The binder covers a largely hydrophobic face of its target, a cupin type-1 domain-containing protein from Agaricomycetes. This surface consists mostly of strands bearing aromatic and aliphatic side chains, bordered by loops and a short helical stretch.

Target sequence: MLPSAVPTGTTEEDGVKSPQGVSTLPYTFAASKANSTKVPGGTVKVVDSRTFEVSKTIALAEVTVEVGGIRELHWHPTQPEWSYFIEGEARITVFAAQSNARTFNYQAGDIGYVPPSFGHYVENIGNTTLKFLEIFNSDKYEDISLNQWLALTPPEMVKAHLQLSDDTVNKLQKVKPIVVGPGLL

The starting design is an 89-residue minibinder: DEEFREMLEEIAEILQEALDSGDWTFEKQAELVEELAEDYVEELAIARVELDPGSSGRPSVSLPRAGDNALIVARDSDGELMIIQLRRR

Folding the sequences together gives this model.
């Protein structure tokens, strides 16, 4: 397979987007230069083939979650997720199927693994900002949000399955929250 | 199989030794990883992630795996990460 990164000595530009035709170049990228997106409960910084074209087999997101916040319920349909915890303390419940769900706690330096298609969230259980990486063997960072999925499902089907009020269903967010802020419980 | 596991452990040991001795550059270590893994993997990807300047910590190497997929994360004292994804041939 194609290598996605090989040392070349000096990388001179932010997120080198197009190496000058060096054919033997092992590919590296500096994620520190990628732009972050602010969301109500934290930030998300994505590095994948959309901003680093040669990165065909690594996609990652650097996520921060404020105290009391949660990286929302979601899953990744085709790729497993490695979570590397940089700062703070986290709790993850992973739904494995057929009444099988497991909850794990993590701290800085720990790594979590979520198999493909397993639903999960990442909760900040500490008293400082949580920072971690979501790492995928993929060319693009993609997920399926539970909130968005329900919001885009016909309201009567959601109500039929969950016995929710019209008011509750109408408040579901059609745009992924990604991280939901403090005060949810 | 066993050869893949032994290769992973060798890489992790060499990275840890380089961190402990201070004989570390991303480029040098990435080249070494590629050489050591070349014959054992179907896919190899290496990335550099720079943490904020105040994120320093103890140097460490982590080596989790799941089936044919493995991850190596090496963190230096300045908080710079080398992330290595491997899939067995």
């Amino acid at each position: 397979m194609l290598p996605s990164a090989v040392p070349t000595g000096t990388t001179e530009e932010d997120g080198v987007k197009s190496p000058q035709g060096v054919s033997t170049l092992p590919y590296t990228f500096a994620a520190s230069k990628a732009n972050s997106t602010k969301v109500p409960g934290g930030t998300v910084k994505v590095v994948d083939s959309r901003t680093f074209e040669v990165s065909k087999t690594i996609a990652l997101a650097e996520v921060t979650v404020e105290v009391g916040g949660i990286r929302e319920l979601h899953w990744h349909p085709t790729q497993p997720e490695w979570s590397y915890f940089i700062e703070g303390e986290a709790r993850i419940t992973v739904f494995a199927a057929q009444s099988n769900a497991r909850t794990f706690n993590y701290q800085a330096g720990d790594i979590g693994y979520v198999p493909p298609s397993f639903g999960h969230y990442v909760e900040n259980i500490g008293n400082t900002t949580l920072k971690f990486l979501e790492i995928f063997n993929s060319d693009k960072y993609e997920d399926i949000s539970l909130n968005q999925w329900l919001a885009l499902t016909p309201p009567e089907m959601v109500k039929a399955h969950l016995q929710l009020s019209d008011d509750t269903v109408n408040k579901l967010q059609k745009v992924k929250p990604i991280v939901v802020g403090p005060g949810l419980l | 199989d066993e050869e893949f596991r032994e290769m992973l452990e060798e890489i992790a040991e060499i990275l840890q030794e380089a961190l402990d001795s201070g004989d570390w550059t991303f480029e040098k270590q990435a080249e070494l990883v590629e050489e050591l893994a070349e014959d054992y993997v179907e896919e190899l990807a290496i990335a550099r992630v720079e943490l904020d300047p105040g994120s320093s910590g103890r140097p460490s190497v982590s080596l989790p795996r799941a089936g044919d997929n493995a991850l190596i994360v090496a963190r230096d004292s300045d908080g710079e990460l080398m992330i290595i994804q491997l899939r067995r041939r």

All structures here are computed, as is every judgement of whether a change strengthens, weakens or preserves binding. Each variant is made from, and compared with, the best design so far, called the incumbent. Mutations are always in the binder.

## Positions 50 and 69

Might the variant with E50->L and N69->R be expected to bind the target more poorly? No, it should bind far better.

In the binder's first strand, E50 hydrogen-bonds to target S32. L50 instead packs against target T28 and A30 and, as the pose shifts, makes backbone hydrogen bonds with target F29, A31 and S32. Leucine plausibly suits this strand pairing because it is easier to bury than a carboxylate. R69, like N69, only grazes the target, and the salt bridge from binder D52 to target K131 is lost. The mutations share the credit, and both carry forward into the new incumbent.

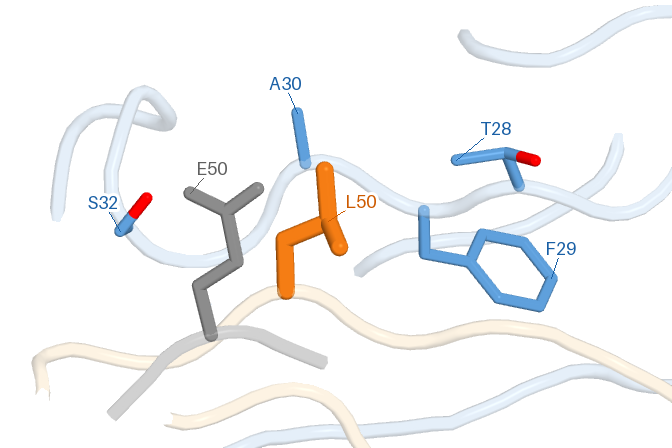
E50->L near target T28, F29, A30 and S32, with the old side chain gray, the new one orange and target residues blue. Dashes in these pictures mark polar contacts in a single prediction; the text goes by what most predictions agree on, which may be fewer bonds.

## Positions 46 and 85

Does I46->L with Q85->E help, hurt or make no difference? It is predicted to hurt badly.

Binder I46 only brushes target Y27 and I58, while Q85, in the fourth strand, hydrogen-bonds to the backbone of target F136 and rests against N137. The variant cannot be placed reliably, so its contacts are unknown. Glutamate may be costly because it brings a charge near hydrophobic residues and cannot donate a hydrogen bond as glutamine can.

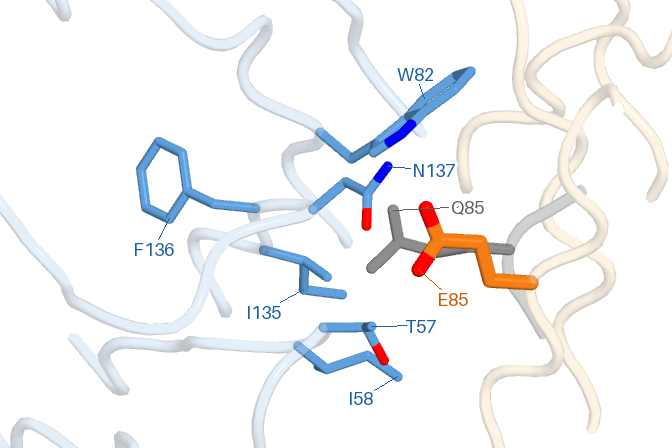
Q85->E, laid onto the incumbent's pose, near target I58, W82, F136 and N137.

## Positions 48 and 70

What should R48->K with A70->E do to complex formation? Complex formation is predicted to be strongly disfavoured.

Binder R48 pairs its backbone with target Y27 and F29 and lies against T28, while A70 sits at the fringe of target W82. No dependable pose emerges. Lysine keeps the positive charge, so either that is insufficient or the new glutamate is poorly tolerated.

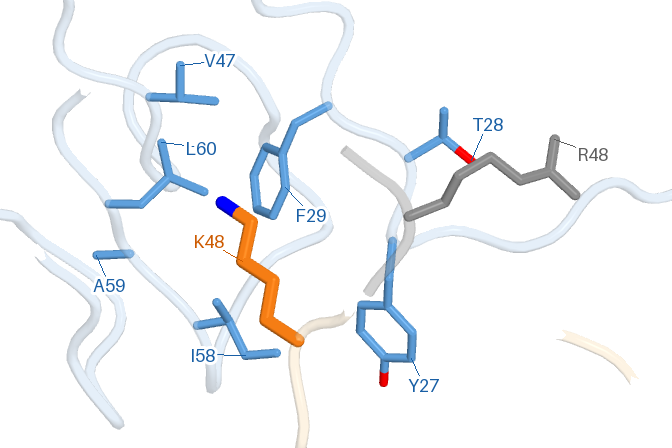
R48->K, laid onto the incumbent's pose, near target Y27, T28 and F29.

## Positions 48, 49 and 75

Would R48->T, V49->S and R75->N be expected to weaken binding? Yes, much poorer binding is expected.

Binder R48 and V49 lie in the paired strand, with V49 against target F29, while R75 skims target Y84 and I86. The variant's placement is uncertain. Serine would offer the aromatic ring less nonpolar surface than valine, which may contribute.

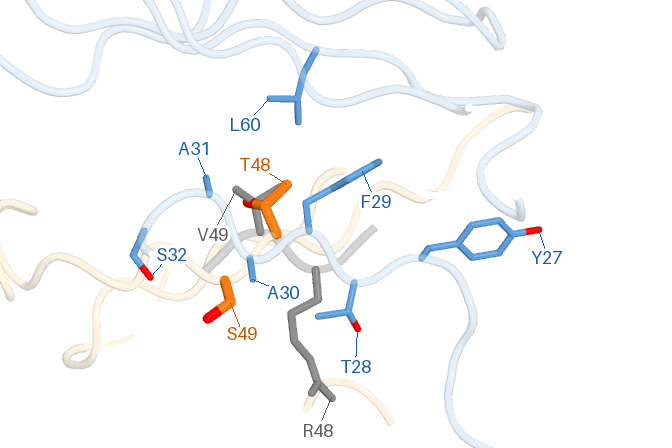
R48->T and V49->S, laid onto the incumbent's pose, near target Y27, T28, F29 and A30.

## Positions 27 and 85

Is E27->Q with Q85->E helpful, harmful or neutral? The prediction is that it is very harmful.

Binder E27, in the second helix, rests on target L25, and Q85 bonds to the target's backbone at F136. The modelled complex is unreliable. Q85->E has now accompanied a large setback with different partners, which casts suspicion on the glutamate without isolating it.

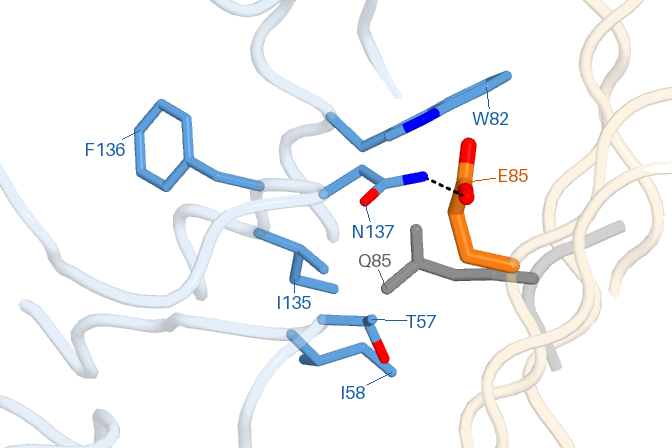
Q85->E near target T57, I58, W82, F136 and N137.

## Positions 43 and 71

How should complex formation respond to E43->Q and L71->I? It is predicted to become much less favourable.

Binder E43 hydrogen-bonds to target N137, and L71, in the third strand, packs against target W82 and I111. Both mutations look conservative, yet no convincing arrangement is found. Isoleucine branches closer to the backbone and may fit this patch less well.

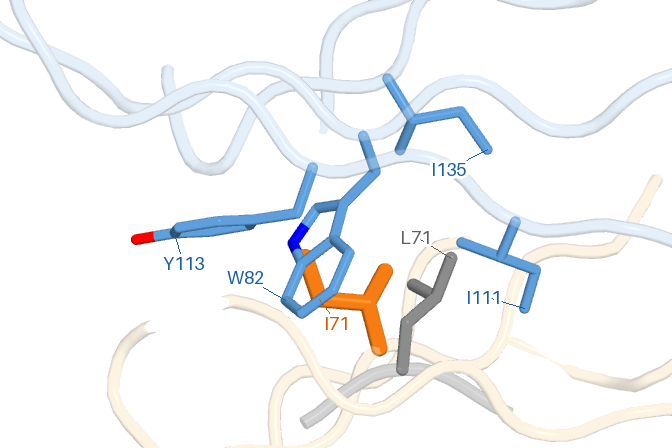
L71->I, laid onto the incumbent's pose, near target W82, I111, Y113 and I135.

## Positions 45 and 70

Might A45->L with A70->F bind more poorly? Yes, far weaker binding is predicted.

Binder A45 sits against target I58, and A70 is just within reach of target W82. Larger hydrophobic groups could in principle add contact, but the variant has no clear docking position. There may be too little room at one or both sites.

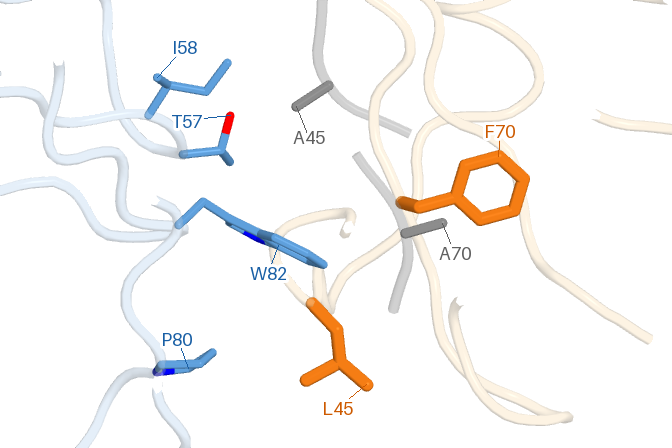
A45->L and A70->F, laid onto the incumbent's pose, near target T57, I58, P80 and W82.

## Positions 43 and 48

How does E43->A with R48->Q rate: help, harm or neither? It is expected to do considerable harm.

Alanine cannot make the side-chain hydrogen bond from binder E43 to target N137, and glutamine is shorter than the arginine lying against target T28. With no trustworthy pose for the variant, it is unclear which change matters.

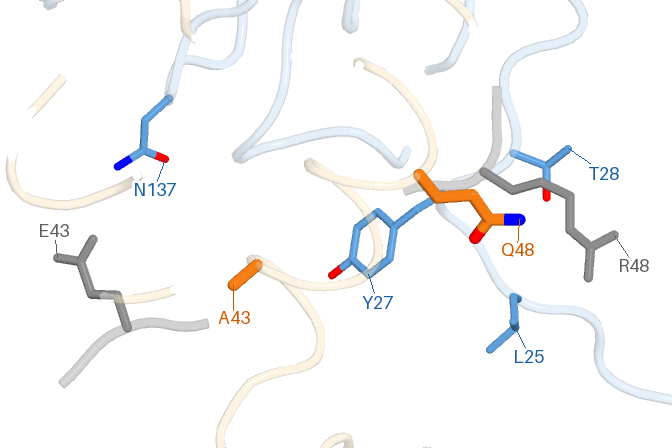
R48->Q and E43->A, laid onto the incumbent's pose, near target Y27, T28 and N137.

## Positions 26, 62 and 81

What is the forecast for complex formation with F26->Y, S62->D and L81->F? It should be strongly disfavoured.

Binder F26 has no persistent target contact, S62 in the second strand nestles against target W82 and I111, and L81 meets target Y84. The variant's binding mode is unresolved. Aspartate would put a charge against nonpolar side chains, and phenylalanine might crowd the tyrosine.

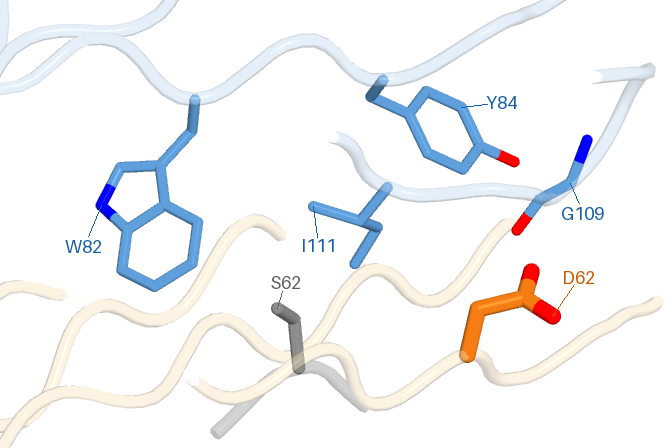
S62->D, laid onto the incumbent's pose, near target W82, Y84, G109 and I111.

## Positions 16, 31 and 69

Should Q16->M, E31->A and R69->E be expected to reduce binding? Yes, the predicted drop is large.

The binder's helical positions 16 and 31 make no lasting target contact before or after. R69 grazes target P80, W82 and N137, and E69 grazes P80, W82 and Y113. The pose shifts, and binder S60 loses its hold on target G109 and I111. The charge reversal may be responsible, but such light contacts do not explain the size of the loss.

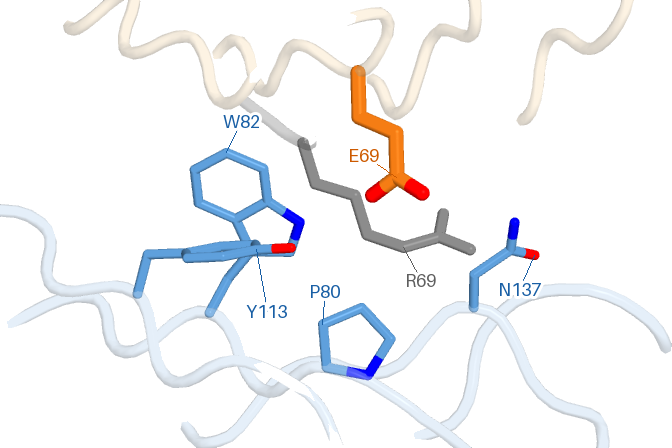
R69->E near target P80, W82, Y113 and N137.

## Positions 71 and 83

Will L71->M with I83->Q help, hurt or be neutral? It is computed to hurt severely.

Binder L71 covers target W82 and I111, while I83 packs against target I135. The variant finds no well-defined position. A polar amide is a likely mismatch for the isoleucine it would face, and flexible methionine may not reproduce leucine's fit.

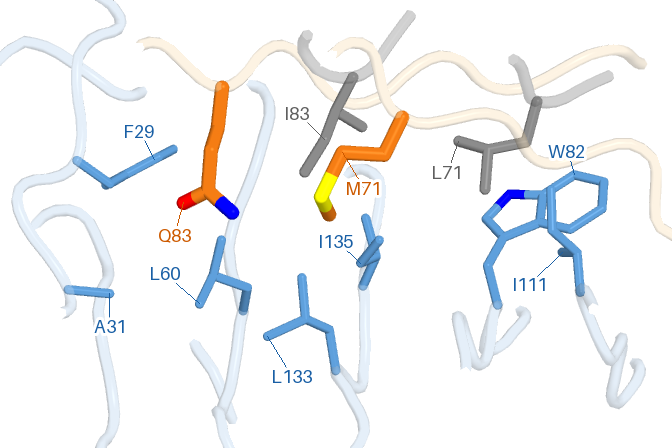
I83->Q and L71->M, laid onto the incumbent's pose, near target W82, I111, L133 and I135.

## Positions 48 and 69

What effect should R48->A and R69->Q have on forming the complex? They are predicted to disfavour it strongly.

Binder A48 keeps the backbone bonds to target Y27 and F29 but loses arginine's packing against T28. Q69 only brushes target T57 and N137. In the shifted pose, binder E34 gains contact with target Y27, while A45 leaves target I58 and L50 leaves target A30. Backbone pairing alone appears insufficient to preserve the fit.

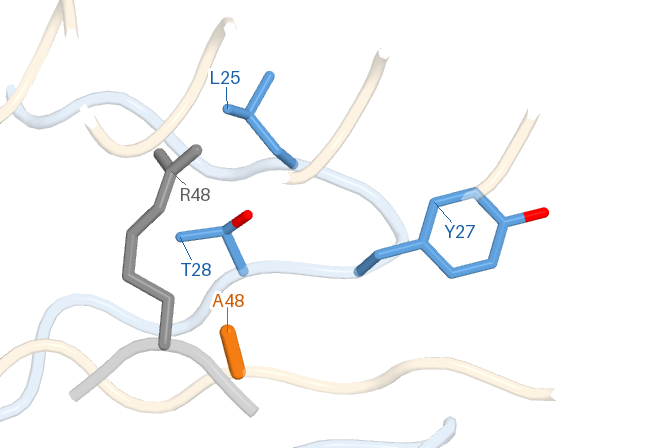
R48->A near target L25, Y27 and T28.

## Positions 43, 50 and 71

Might E43->N, L50->F and L71->I make a poorer binder? Yes, a much poorer one is expected.

These mutations alter the residue bonded to target N137, the leucine against target T28 and A30, and the leucine against target W82 and I111. The resulting pose is too doubtful to read. Phenylalanine may be too bulky for the strand pairing, though L71->I also appears in an earlier setback.

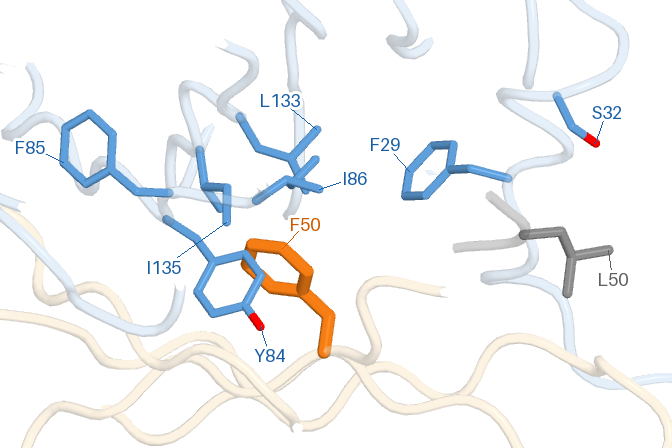
L50->F, laid onto the incumbent's pose, with target F29, S32, Y84 and I86 among the residues drawn.

## Positions 62, 71 and 85

Do S62->L, L71->W and Q85->A count as helpful, harmful or neutral? They are predicted to be very harmful.

Binder S62 and L71 both lie against target W82 and I111, so enlarging them together may overfill that patch. Alanine also removes the amide that bonds to target F136. No reliable structure is available to check either explanation.

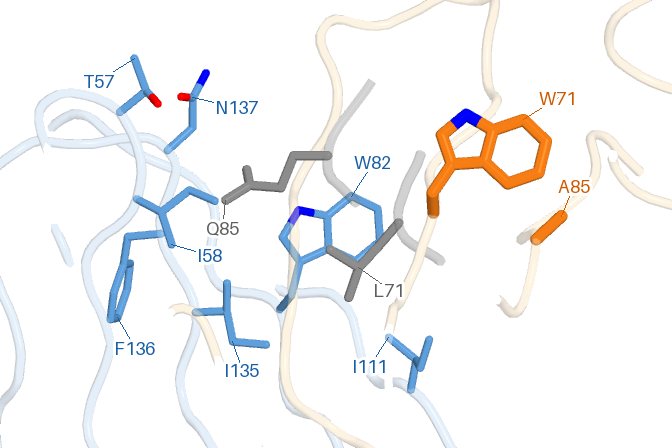
Q85->A and L71->W, laid onto the incumbent's pose, near target W82, I111, F136 and N137.

## Positions 38, 64 and 85

How should E38->R, P64->K and Q85->L affect complex formation? Complex formation is predicted to be favoured.

Binder L85 gives up glutamine's hydrogen bond to target F136 and packs against target I58, W82 and N137, suggesting that this site rewards nonpolar surface. K64 keeps proline's contact with target W82 and trades Y113 for I111, plausibly using its long aliphatic stem. Helical position 38 has no stable target contact either way.

As the pose shifts, binder D52 gains a salt bridge to target K45, though it also nears the like-charged target E62. Binder S55 bonds to target K131, while E43 loses its bond to target N137. No mutation can be credited alone, and all three pass into the new incumbent.

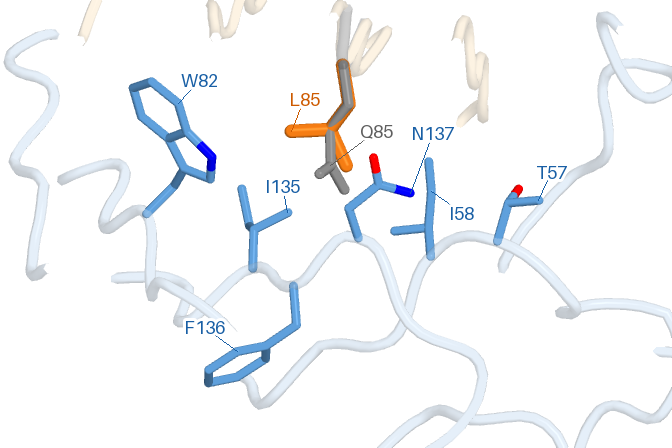
Q85->L, with the earlier binder laid onto the variant's pose, near target I58, W82, F136 and N137.

## Positions 62 and 81

Would S62->L with L81->W be expected to bind more poorly? Yes, poorer binding is expected.

Binder S62 hydrogen-bonds to the backbone of target G109 and touches I111. L62 loses both interactions, resting against target Y84 and G109 instead. W81 extends leucine's contact with target Y84 to I86 and L133, but binder L51 and R75 lose their contacts with I86, and S55 loses its bond to target K131. The added packing seems not to repay the lost hydrogen bonds.

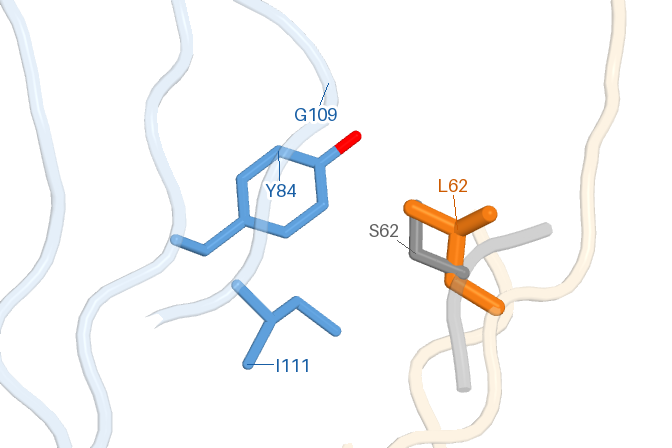
S62->L near target Y84, G109 and I111.

## What the target wants

The best design overall carries E50->L, N69->R, E38->R, P64->K and Q85->L. It is predicted to bind far better than the start, with a confidently modelled interface.

Final sequence: DEEFREMLEEIAEILQEALDSGDWTFEKQAELVEELARDYVEELAIARVLLDPGSSGRPSVSLKRAGDRALIVARDSDGELMIILLRRR

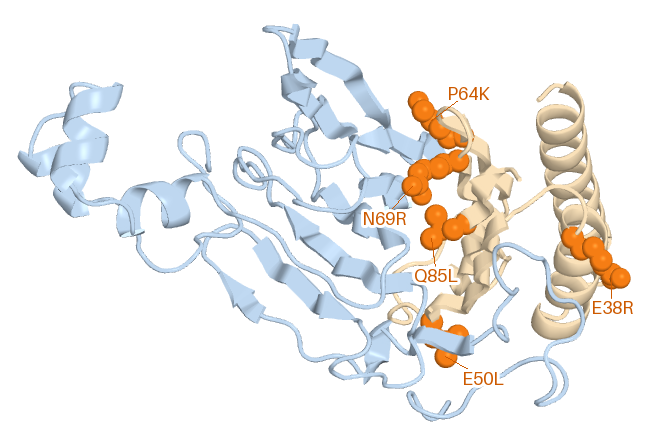
The whole final complex, with the target pale blue, the binder pale orange and side chains that differ from the start as orange spheres.

The predictions favour a binder strand that pairs with the target's backbone from Y27 to S32. Along it, binder R48 and L50 supply backbone bonds and packing, while A47 and V49 cover target F29. Every variant replacing R48 fares far worse, although each carries other mutations.

They also favour moderately sized hydrophobic side chains across the target's sheet: binder L71 against W82 and I111, V73 and L81 against Y84, I83 against I135, and L85 against I58 and W82. Small residues appear to suit binder positions 45, 62 and 70, with S62 able to bond to the backbone of target G109. Around this core, binder K64 and R69 lie against target W82 and P80 respectively, and D52 and S55 meet target K45 and K131.

The predictions argue against acidic residues at binder positions 62, 69, 70 and 85, polar replacements at 49 and 83, larger aromatics at 50, 71 and 81, and even close substitutes for L71. Because the mutations always come in groups, these preferences are inferences from combinations.